# Mutating a nanobody against a LytR/AlgR family regulator

The target is a LytR/AlgR family response regulator transcription factor from Bifidobacterium, possibly a single domain of it.

Target sequence: MRIPLADIRYLDVRRNYVTVHADRDYTVKRPLGEFEAELGDGFCRVGRAMIVNLRRIRCVGRSSVQLTDGTTLPLPRGAYEPLNRAIIDQT

Starting nanobody, numbered sequentially along the chain: EVQLVESGGGQVETGGSLRLSCQASGSTSSISMMAWFRQRPGKEREFVATIQMMDGSTTYGSSVKGRFTISRDNAKSTVYLQMNSLKPEDTAVYYCYAWRVGSHSWGQGTQVTVSS

Backbone model:
């Protein structure tokens, strides 16, 4: 990865393409699971299709997460608990 | 900067109840989540309950689920922990915690002692 981790806000996948949402978008054909392994503890898998930078979370609700830049992402059913736990474990 | 002050701790018999309060002051509008942690004798500090300021969503540690309830008073920047069916293993110092991106705050703690 040539993108600084701090610049990454979140990643999502559509079909076989992962988009890394940083200061700009970078799209690559790689499995999301490979990114999850490379990114480490500062990032949290959200459902099957998304990874979020924990340092970019402003607030969390049962059905959505808001990032520091105002972006609001929907949380899939069941994603709230692991995401909330990941924030807690960062303390 | 946020200051947290806990109150409501004390001694209670097994099966009893206590209600803890946490008053937040300072720059409270940026707090995204408030929580209770506890430190039992000889153990590391552990998560007890959280409440999200966005929508009031809660999460509980497995050892307290069904017995403890976290709640908030939106008007007073106050968070509560209602503790029912208390057991000796709930004996701990209970800490209030507030989180926002990039920072967090801890209270000084309040002692809860559950006697047999």
């Amino acid at each position: 990865m040539r993108i600084p981790l701090a610049d990454i806000r979140y990643l999502d996948v559509r079909r076989n393409y992962v988009t890394v949402h940083a200061d700009r978008d970078y799209t690559v054909k790689r499995p999301l699971g490979e990114f999850e392994a490379e990114l480490g503890d500062g990032f949290c898998r959200v459902g099957r299709a998304m990874i979020v930078n924990l340092r970019r979370i402003r607030c969390v609700g049962r059905s959505s997460v808001q990032l520091t830049d105002g972006t609001t992402l929907p949380l899939p059913r069941g994603a709230y608990e692991p995401l909330n736990r990941a924030i807690i474990d960062q303390t | 900067e946020v200051q947290l002050v806990e109150s409501g701790g004390g001694q209670v018999e097994t099966g009893g109840s206590l209600r803890l309060s946490c008053q937040a002051s300072g720059s409270t509008s940026s707090i995204s989540m408030m929580a209770w942690f506890r430190q039992r004798p000889g153990k590391e500090r552990e998560f007890v309950a959280t409440i999200q300021m966005m929508d009031g969503s809660t999460t509980y540690g497995s050892s307290v689920k069904g017995r403890f309830t976290i709640s908030r008073d939106n008007a007073k920047s106050t968070v509560y922990l209602q503790m029912n069916s208390l057991k000796p293993e709930d004996t701990a110092v209970y800490y209030c915690y507030a989180w926002r991106v990039g920072s967090h705050s801890w209270g000084q703690g309040t002692q809860v002692t559950v006697s047999s």

Every structure and binding change described here is a computational prediction, not an experimental observation.

## 1. S32L/D55N

The binder's Ser32, in CDR1, hydrogen-bonds to the target's Arg58 backbone and touches Cys59. Its Asp55, in CDR2, rests against target Gly61 and bonds to the Arg62 backbone. How would S32L/D55N change the interaction?

Prediction: It would weaken it greatly.

The variant cannot be placed reliably, so the starting design remains the incumbent. Added bulk at 32 or lost charge at 55 could be responsible.

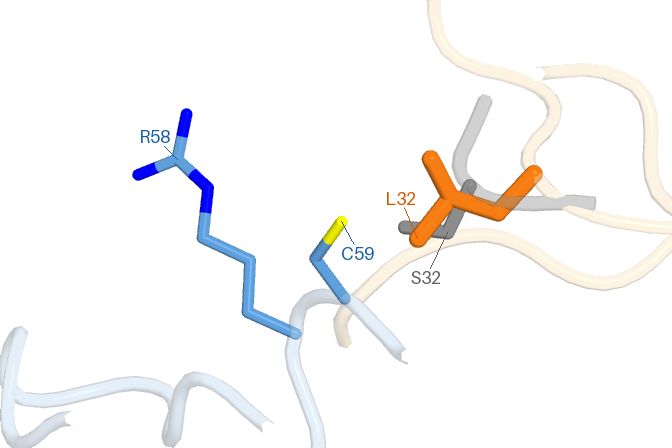
S32L beside target Arg58 and Cys59, with the old side chain gray, the new one orange and target residues blue. Throughout, dashed lines are the polar contacts of just the one model drawn; some don't hold up in repeat predictions, and the text doesn't count them.

## 2. Y97K

In the binder's CDR3, Tyr97 lies against target Thr91. Would one anticipate Y97K to bind less well than the incumbent?

Prediction: Yes, much weaker binding is anticipated.

No dependable complex emerges. A flexible, charged lysine probably replaces the ring's broad packing surface poorly.

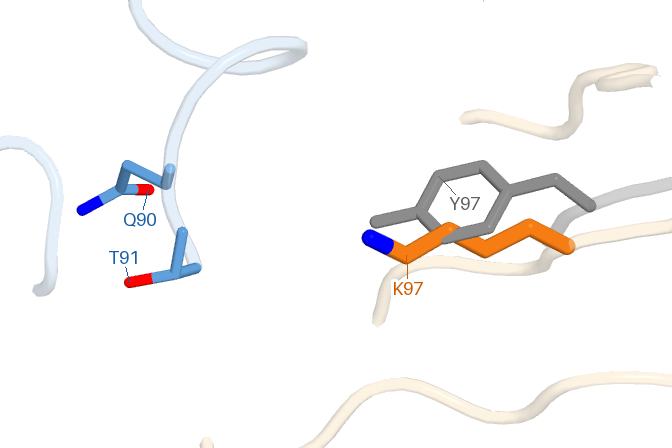
Y97K with target Gln90 and Thr91.

## 3. T50K/W99L

The binder's Thr50, in CDR2, hydrogen-bonds to target Asn84 and touches Ile88, while its Trp99, in CDR3, covers target Ile57 and Ile87. After T50K/W99L, does the binder attach better?

Prediction: No, it should attach far less well.

The binding mode becomes uncertain. A charge beside Ile88 and a smaller side chain at 99 are both plausible causes.

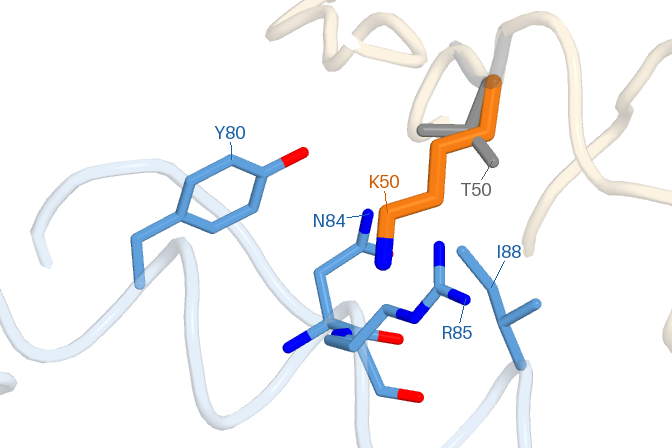
T50K, overlaid on the incumbent's pose, with target Tyr80, Asn84, Arg85 and Ile88.

## 4. M54Y/S57Q

In CDR2, Met54 lies across target Cys59 and Val60. The binder's Ser57 bonds to the target's Arg62 backbone and touches Arg62 and Tyr80. Is M54Y/S57Q beneficial, detrimental or neutral?

Prediction: Strongly detrimental in the model.

No convincing pose is found. Both replacements are larger, so either might crowd this closely fitted loop.

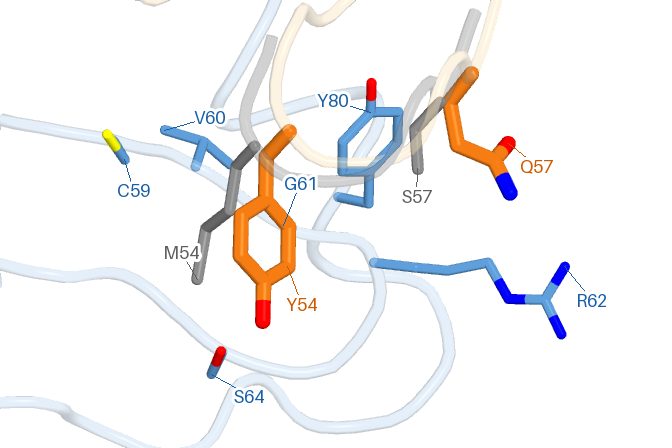
M54Y/S57Q with target Cys59, Val60, Gly61, Arg62, Ser64 and Tyr80.

## 5. T58F/V101M

The binder's Thr58, in CDR2, hydrogen-bonds through its backbone to target Arg62. Its Val101, in CDR3, meets target Ile57 and Thr68. Is T58F/V101M tolerated without loss of affinity?

Prediction: No, a large loss is expected.

The new contacts cannot be trusted. Both mutations remove β-branched residues, which could alter local backbone shape, but their effects are not separated.

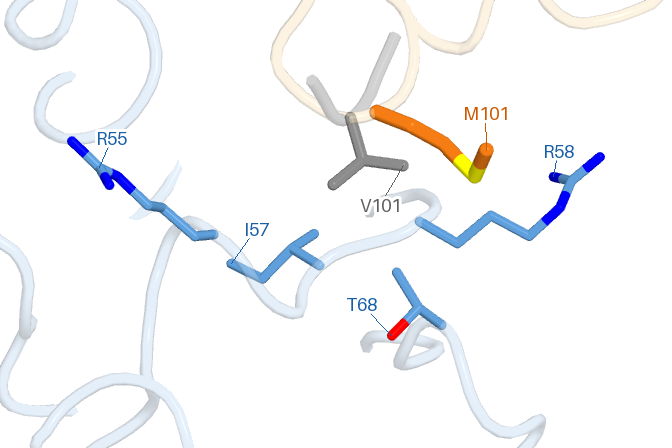
V101M with target Arg55, Ile57, Arg58 and Thr68.

## 6. D55N/V101L

The binder's Asp55 contacts target Gly61 and Arg62, and its Val101 contacts target Ile57 and Thr68. Which direction does binding move with D55N/V101L?

Prediction: Sharply downward, as computed.

Conservative as both mutations look, the pose becomes unreliable. Asparagine drops a charge and leucine moves a branch point outward; either could matter.

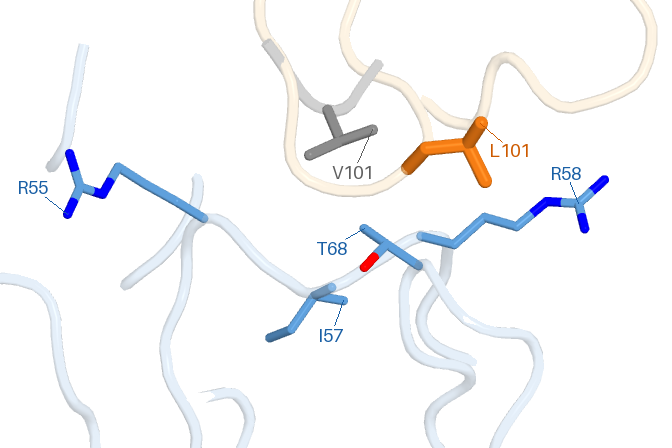
V101L with target Arg55, Ile57, Arg58 and Thr68.

## 7. S29Y/D55N

Ser29, in CDR1, has no lasting contact with the target, whereas the binder's Asp55 bonds to the Arg62 backbone. How would S29Y/D55N change the interaction?

Prediction: It would weaken it severely.

Again no credible pose appears. All three variants containing D55N fare badly, suggesting that a negative charge near target Arg62 helps, though the mutation is never tested alone.

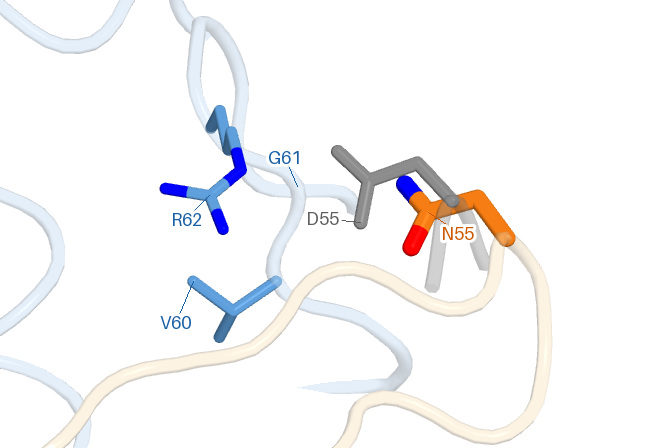
D55N with target Val60, Gly61 and Arg62.

## 8. M53E

Met53 sits in CDR2 without consistently touching the target. Would one anticipate M53E to bind less well than the incumbent?

Prediction: No, one would anticipate better binding.

Glu53 makes no stable contact either, but its neighbor Met54 now reaches target Gly61. The contacts explain little; a shift in the loop or long-range attraction to the target's arginines is possible. This variant becomes the incumbent.

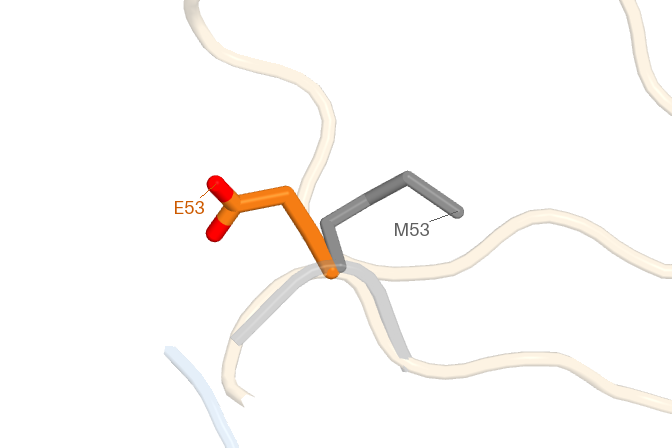
M53E, with no target residue near enough to draw.

## 9. Q52K

In CDR2, Gln52 nestles against target Val60 and Tyr80 and hydrogen-bonds to Asn84. After Q52K, does the binder attach better?

Prediction: No, it is expected to attach much less well.

The complex is no longer well defined. Burying a positive charge in this partly hydrophobic site is probably costly.

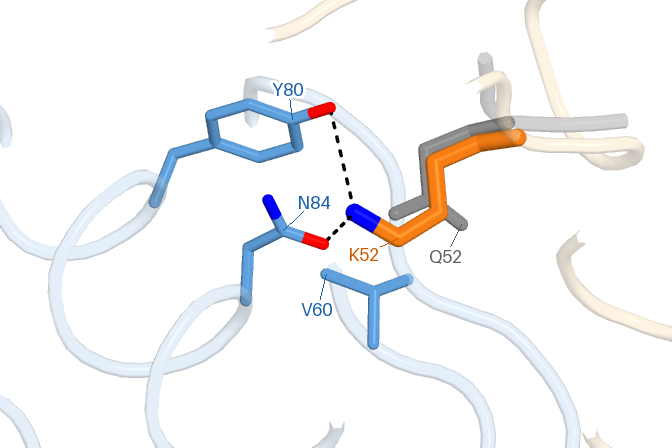
Q52K with target Val60, Tyr80 and Asn84.

## 10. D55H/T58K

The binder's Asp55 and the backbone of its Thr58 both hydrogen-bond to target Arg62. Which label fits D55H/T58K: beneficial, detrimental or neutral?

Prediction: Highly detrimental, by computation.

No trustworthy arrangement results. Together the mutations make the loop more positive beside an arginine, which may cause repulsion.

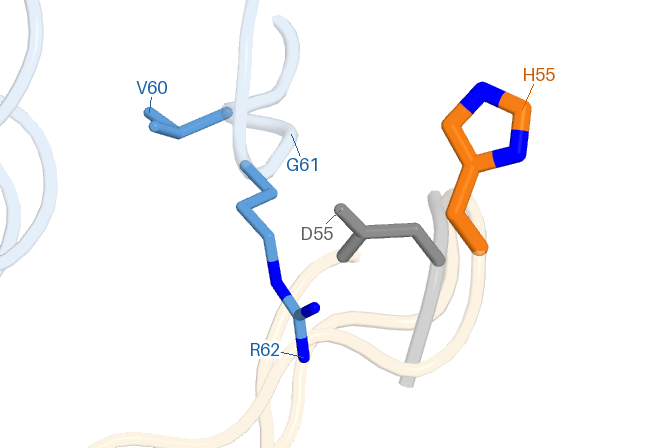
D55H with target Val60, Gly61 and Arg62.

## 11. S32T/S57R

The binder's Ser32 bonds to the target's Arg58 backbone and touches Cys59. Its Ser57 bonds to the Arg62 backbone and touches Tyr80. Is S32T/S57R tolerated without loss of affinity?

Prediction: No, modelled affinity falls steeply.

The docking is left unresolved. Threonine keeps the hydroxyl but adds a methyl, and arginine brings bulk and charge near target Arg62; either may fit poorly.

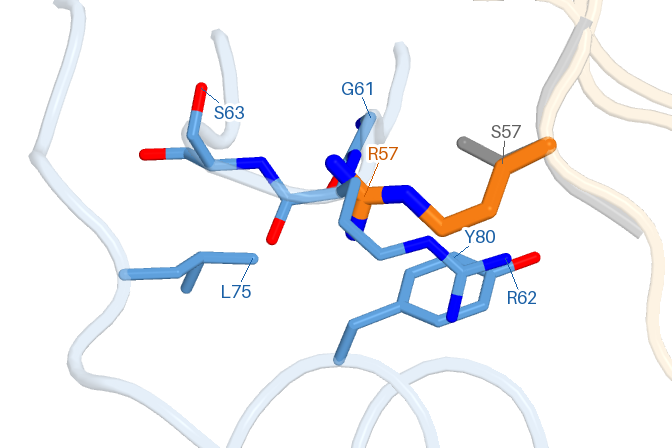
S57R, superimposed on the incumbent's pose, with target Gly61, Arg62, Ser63, Leu75 and Tyr80.

## 12. W99F

The binder's Trp99 packs against target Ile57 and Ile87. Which direction does binding move with W99F?

Prediction: Downward, in the model.

Phe99 only grazes target Ile57 and Arg58, although the binder's His104 gains contact with target Thr91. The smaller ring seems to give up packing without offering a polar group in return. The incumbent keeps its tryptophan.

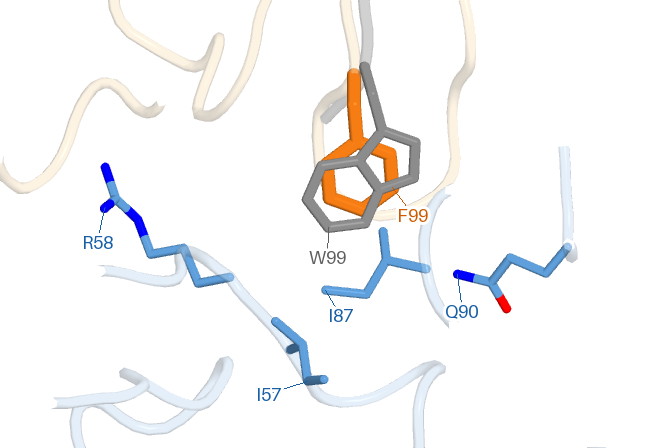
W99F with target Ile57, Arg58, Ile87 and Gln90.

## 13. Q52W/W99Y

The binder's Gln52 contacts target Val60, Tyr80 and Asn84, and its Trp99 contacts target Ile57 and Ile87. How would Q52W/W99Y change the interaction?

Prediction: It would strengthen it.

Trp52 retains glutamine's contacts, including the Asn84 hydrogen bond, and also reaches target Cys59 and Ile87. Tyr99 hydrogen-bonds to the target's Ile57 backbone, which a phenylalanine ring cannot do. Elsewhere, the binder's Met54 reaches Gln66, its Thr58 backbone bonds to Tyr80 and its Thr59 packs against Asn84, while its Thr50 loses the Asn84 bond.

The pair may be complementary, with Trp52 covering Ile87 as position 99 leaves it, but neither mutation can be credited alone. Both enter the new incumbent.

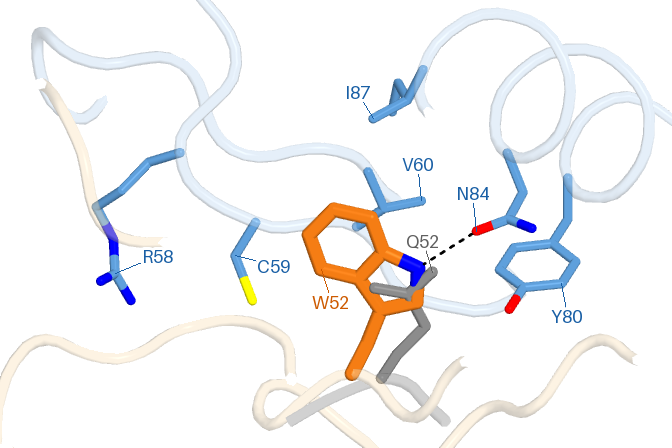
Q52W with target Arg58, Cys59, Val60, Tyr80, Asn84 and Ile87.

## 14. V101H

The binder's Val101 now sits against target Arg58 and Thr68. Would one anticipate V101H to bind less well than the incumbent?

Prediction: Yes, weaker binding is anticipated.

His101 touches only Thr68. The binder also loses the bond from its Thr58 to target Tyr80 and the packing of its Thr59 on Asn84. Compact valine apparently suits this spot better than a larger polar ring, and it stays.

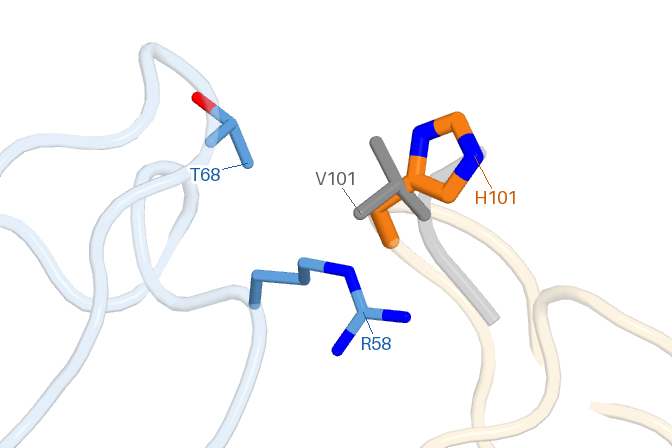
V101H with target Arg58 and Thr68.

## 15. S32A

The binder's Ser32 still bonds to the target's Arg58 backbone and touches Cys59. After S32A, does the binder attach better?

Prediction: No, computed attachment is far poorer.

Ala32 keeps the Cys59 contact without the hydrogen bond, and the binder's Thr50 regains its bond to target Asn84. A bare methyl may sit badly against the polar backbone, but the contacts do not account for so large a change.

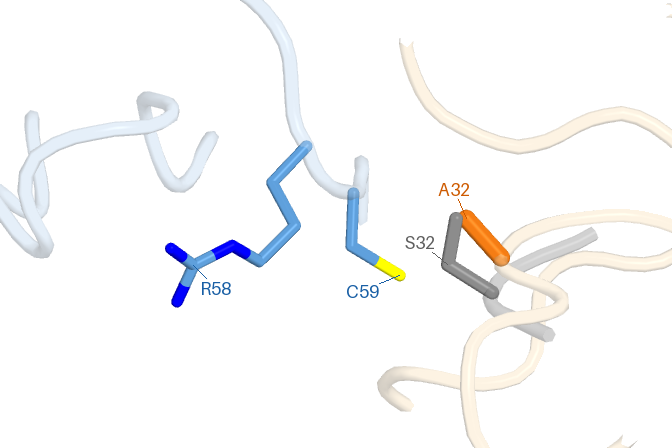
S32A with target Arg58 and Cys59.

## 16. D55G/S57G

The binder's Asp55 and Ser57 both bond to the target's Arg62 backbone, and touch Gly61 and Tyr80 respectively. Is D55G/S57G beneficial, detrimental or neutral?

Prediction: Very detrimental, as modelled.

No pose stands out as reliable. Two glycines remove both polar side chains and probably loosen CDR2.

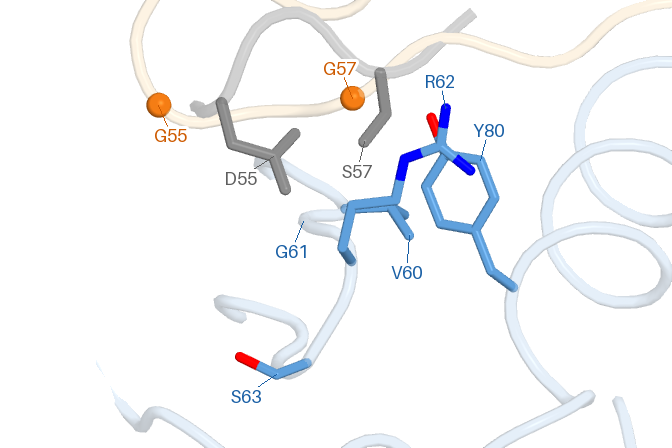
D55G/S57G with target Val60, Gly61, Arg62, Ser63 and Tyr80.

## 17. S32G/T50I

The binder's Ser32 contacts target Arg58 and Cys59, while its Thr50 rests on target Ile88 without bonding to Asn84. Is S32G/T50I tolerated without loss of affinity?

Prediction: Yes, and predicted affinity even improves.

Gly32 merely brushes Arg58 and Cys59, and Ile50 packs against Ile88. The binder's Ser57 trades its Arg62 backbone bond for one to Tyr80, and its Thr59 loses a bond to Asn84. Isoleucine plausibly suits the hydrophobic contact, and glycine may relieve crowding, though their contributions are not isolated. The Ser32 hydrogen bond is evidently dispensable in this combination, which becomes the incumbent.

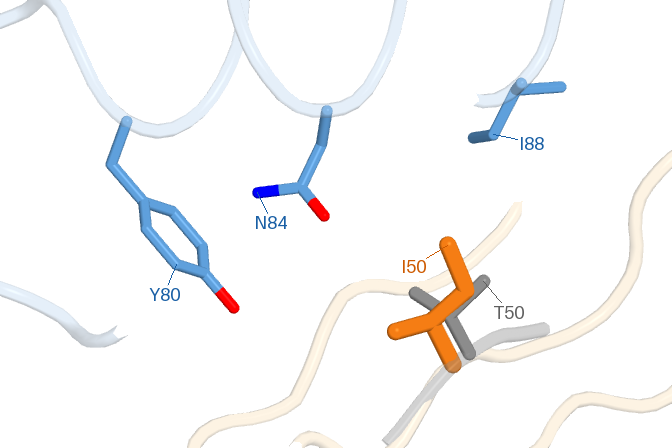
T50I with target Tyr80, Asn84 and Ile88.

## What the predictions favor

The best design overall carries S32G/T50I/Q52W/M53E/W99Y. It is predicted to bind far better than the starting nanobody, with moderate confidence in its interface.

Final sequence: EVQLVESGGGQVETGGSLRLSCQASGSTSSIGMMAWFRQRPGKEREFVAIIWEMDGSTTYGSSVKGRFTISRDNAKSTVYLQMNSLKPEDTAVYYCYAYRVGSHSWGQGTQVTVSS

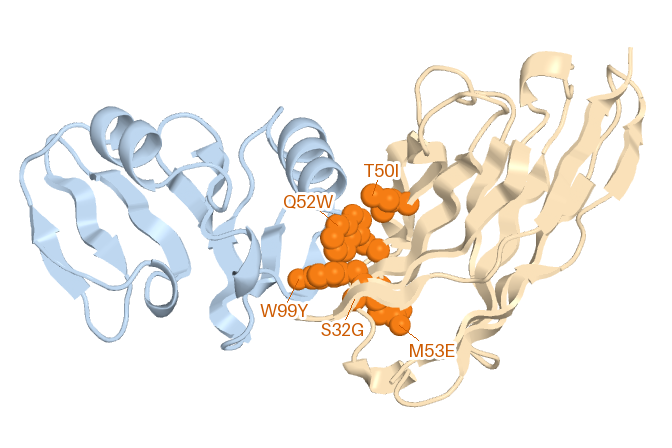
The whole final complex, with the target pale blue, the binder pale orange and the mutated side chains as orange spheres.

The predictions favor an interface carried mainly by CDR2. The binder's Trp52 provides a large aromatic surface across target Cys59, Val60, Tyr80 and Ile87, plus a hydrogen bond to Asn84. Hydrophobic Phe47 and Ile50 cover target Ile88, and flexible Met54 follows the target from Cys59 to Gly61 and reaches Gln66. Around target Arg62, Tyr80 and Glu81, the binder does best with small polar residues: Asp55, Ser57, Thr58 and Thr59. Glutamate is preferred to methionine at binder position 53, despite making no steady contact.

Elsewhere, the binder's Tyr97 and Trp106 offer rings to target Thr91, its Tyr99 bonds to the Ile57 backbone, and its compact Val101 fits against Arg58 and Thr68. Binder position 32 does well as serine or, alongside Ile50, as glycine.

The clearest things to avoid in the binder, each predicted to weaken binding on its own, are lysine at 52 or 97, alanine at 32, phenylalanine at 99 and histidine at 101. The paired mutations also argue, less directly, against replacing Asp55 or bringing bulk or positive charge near the target's Arg62.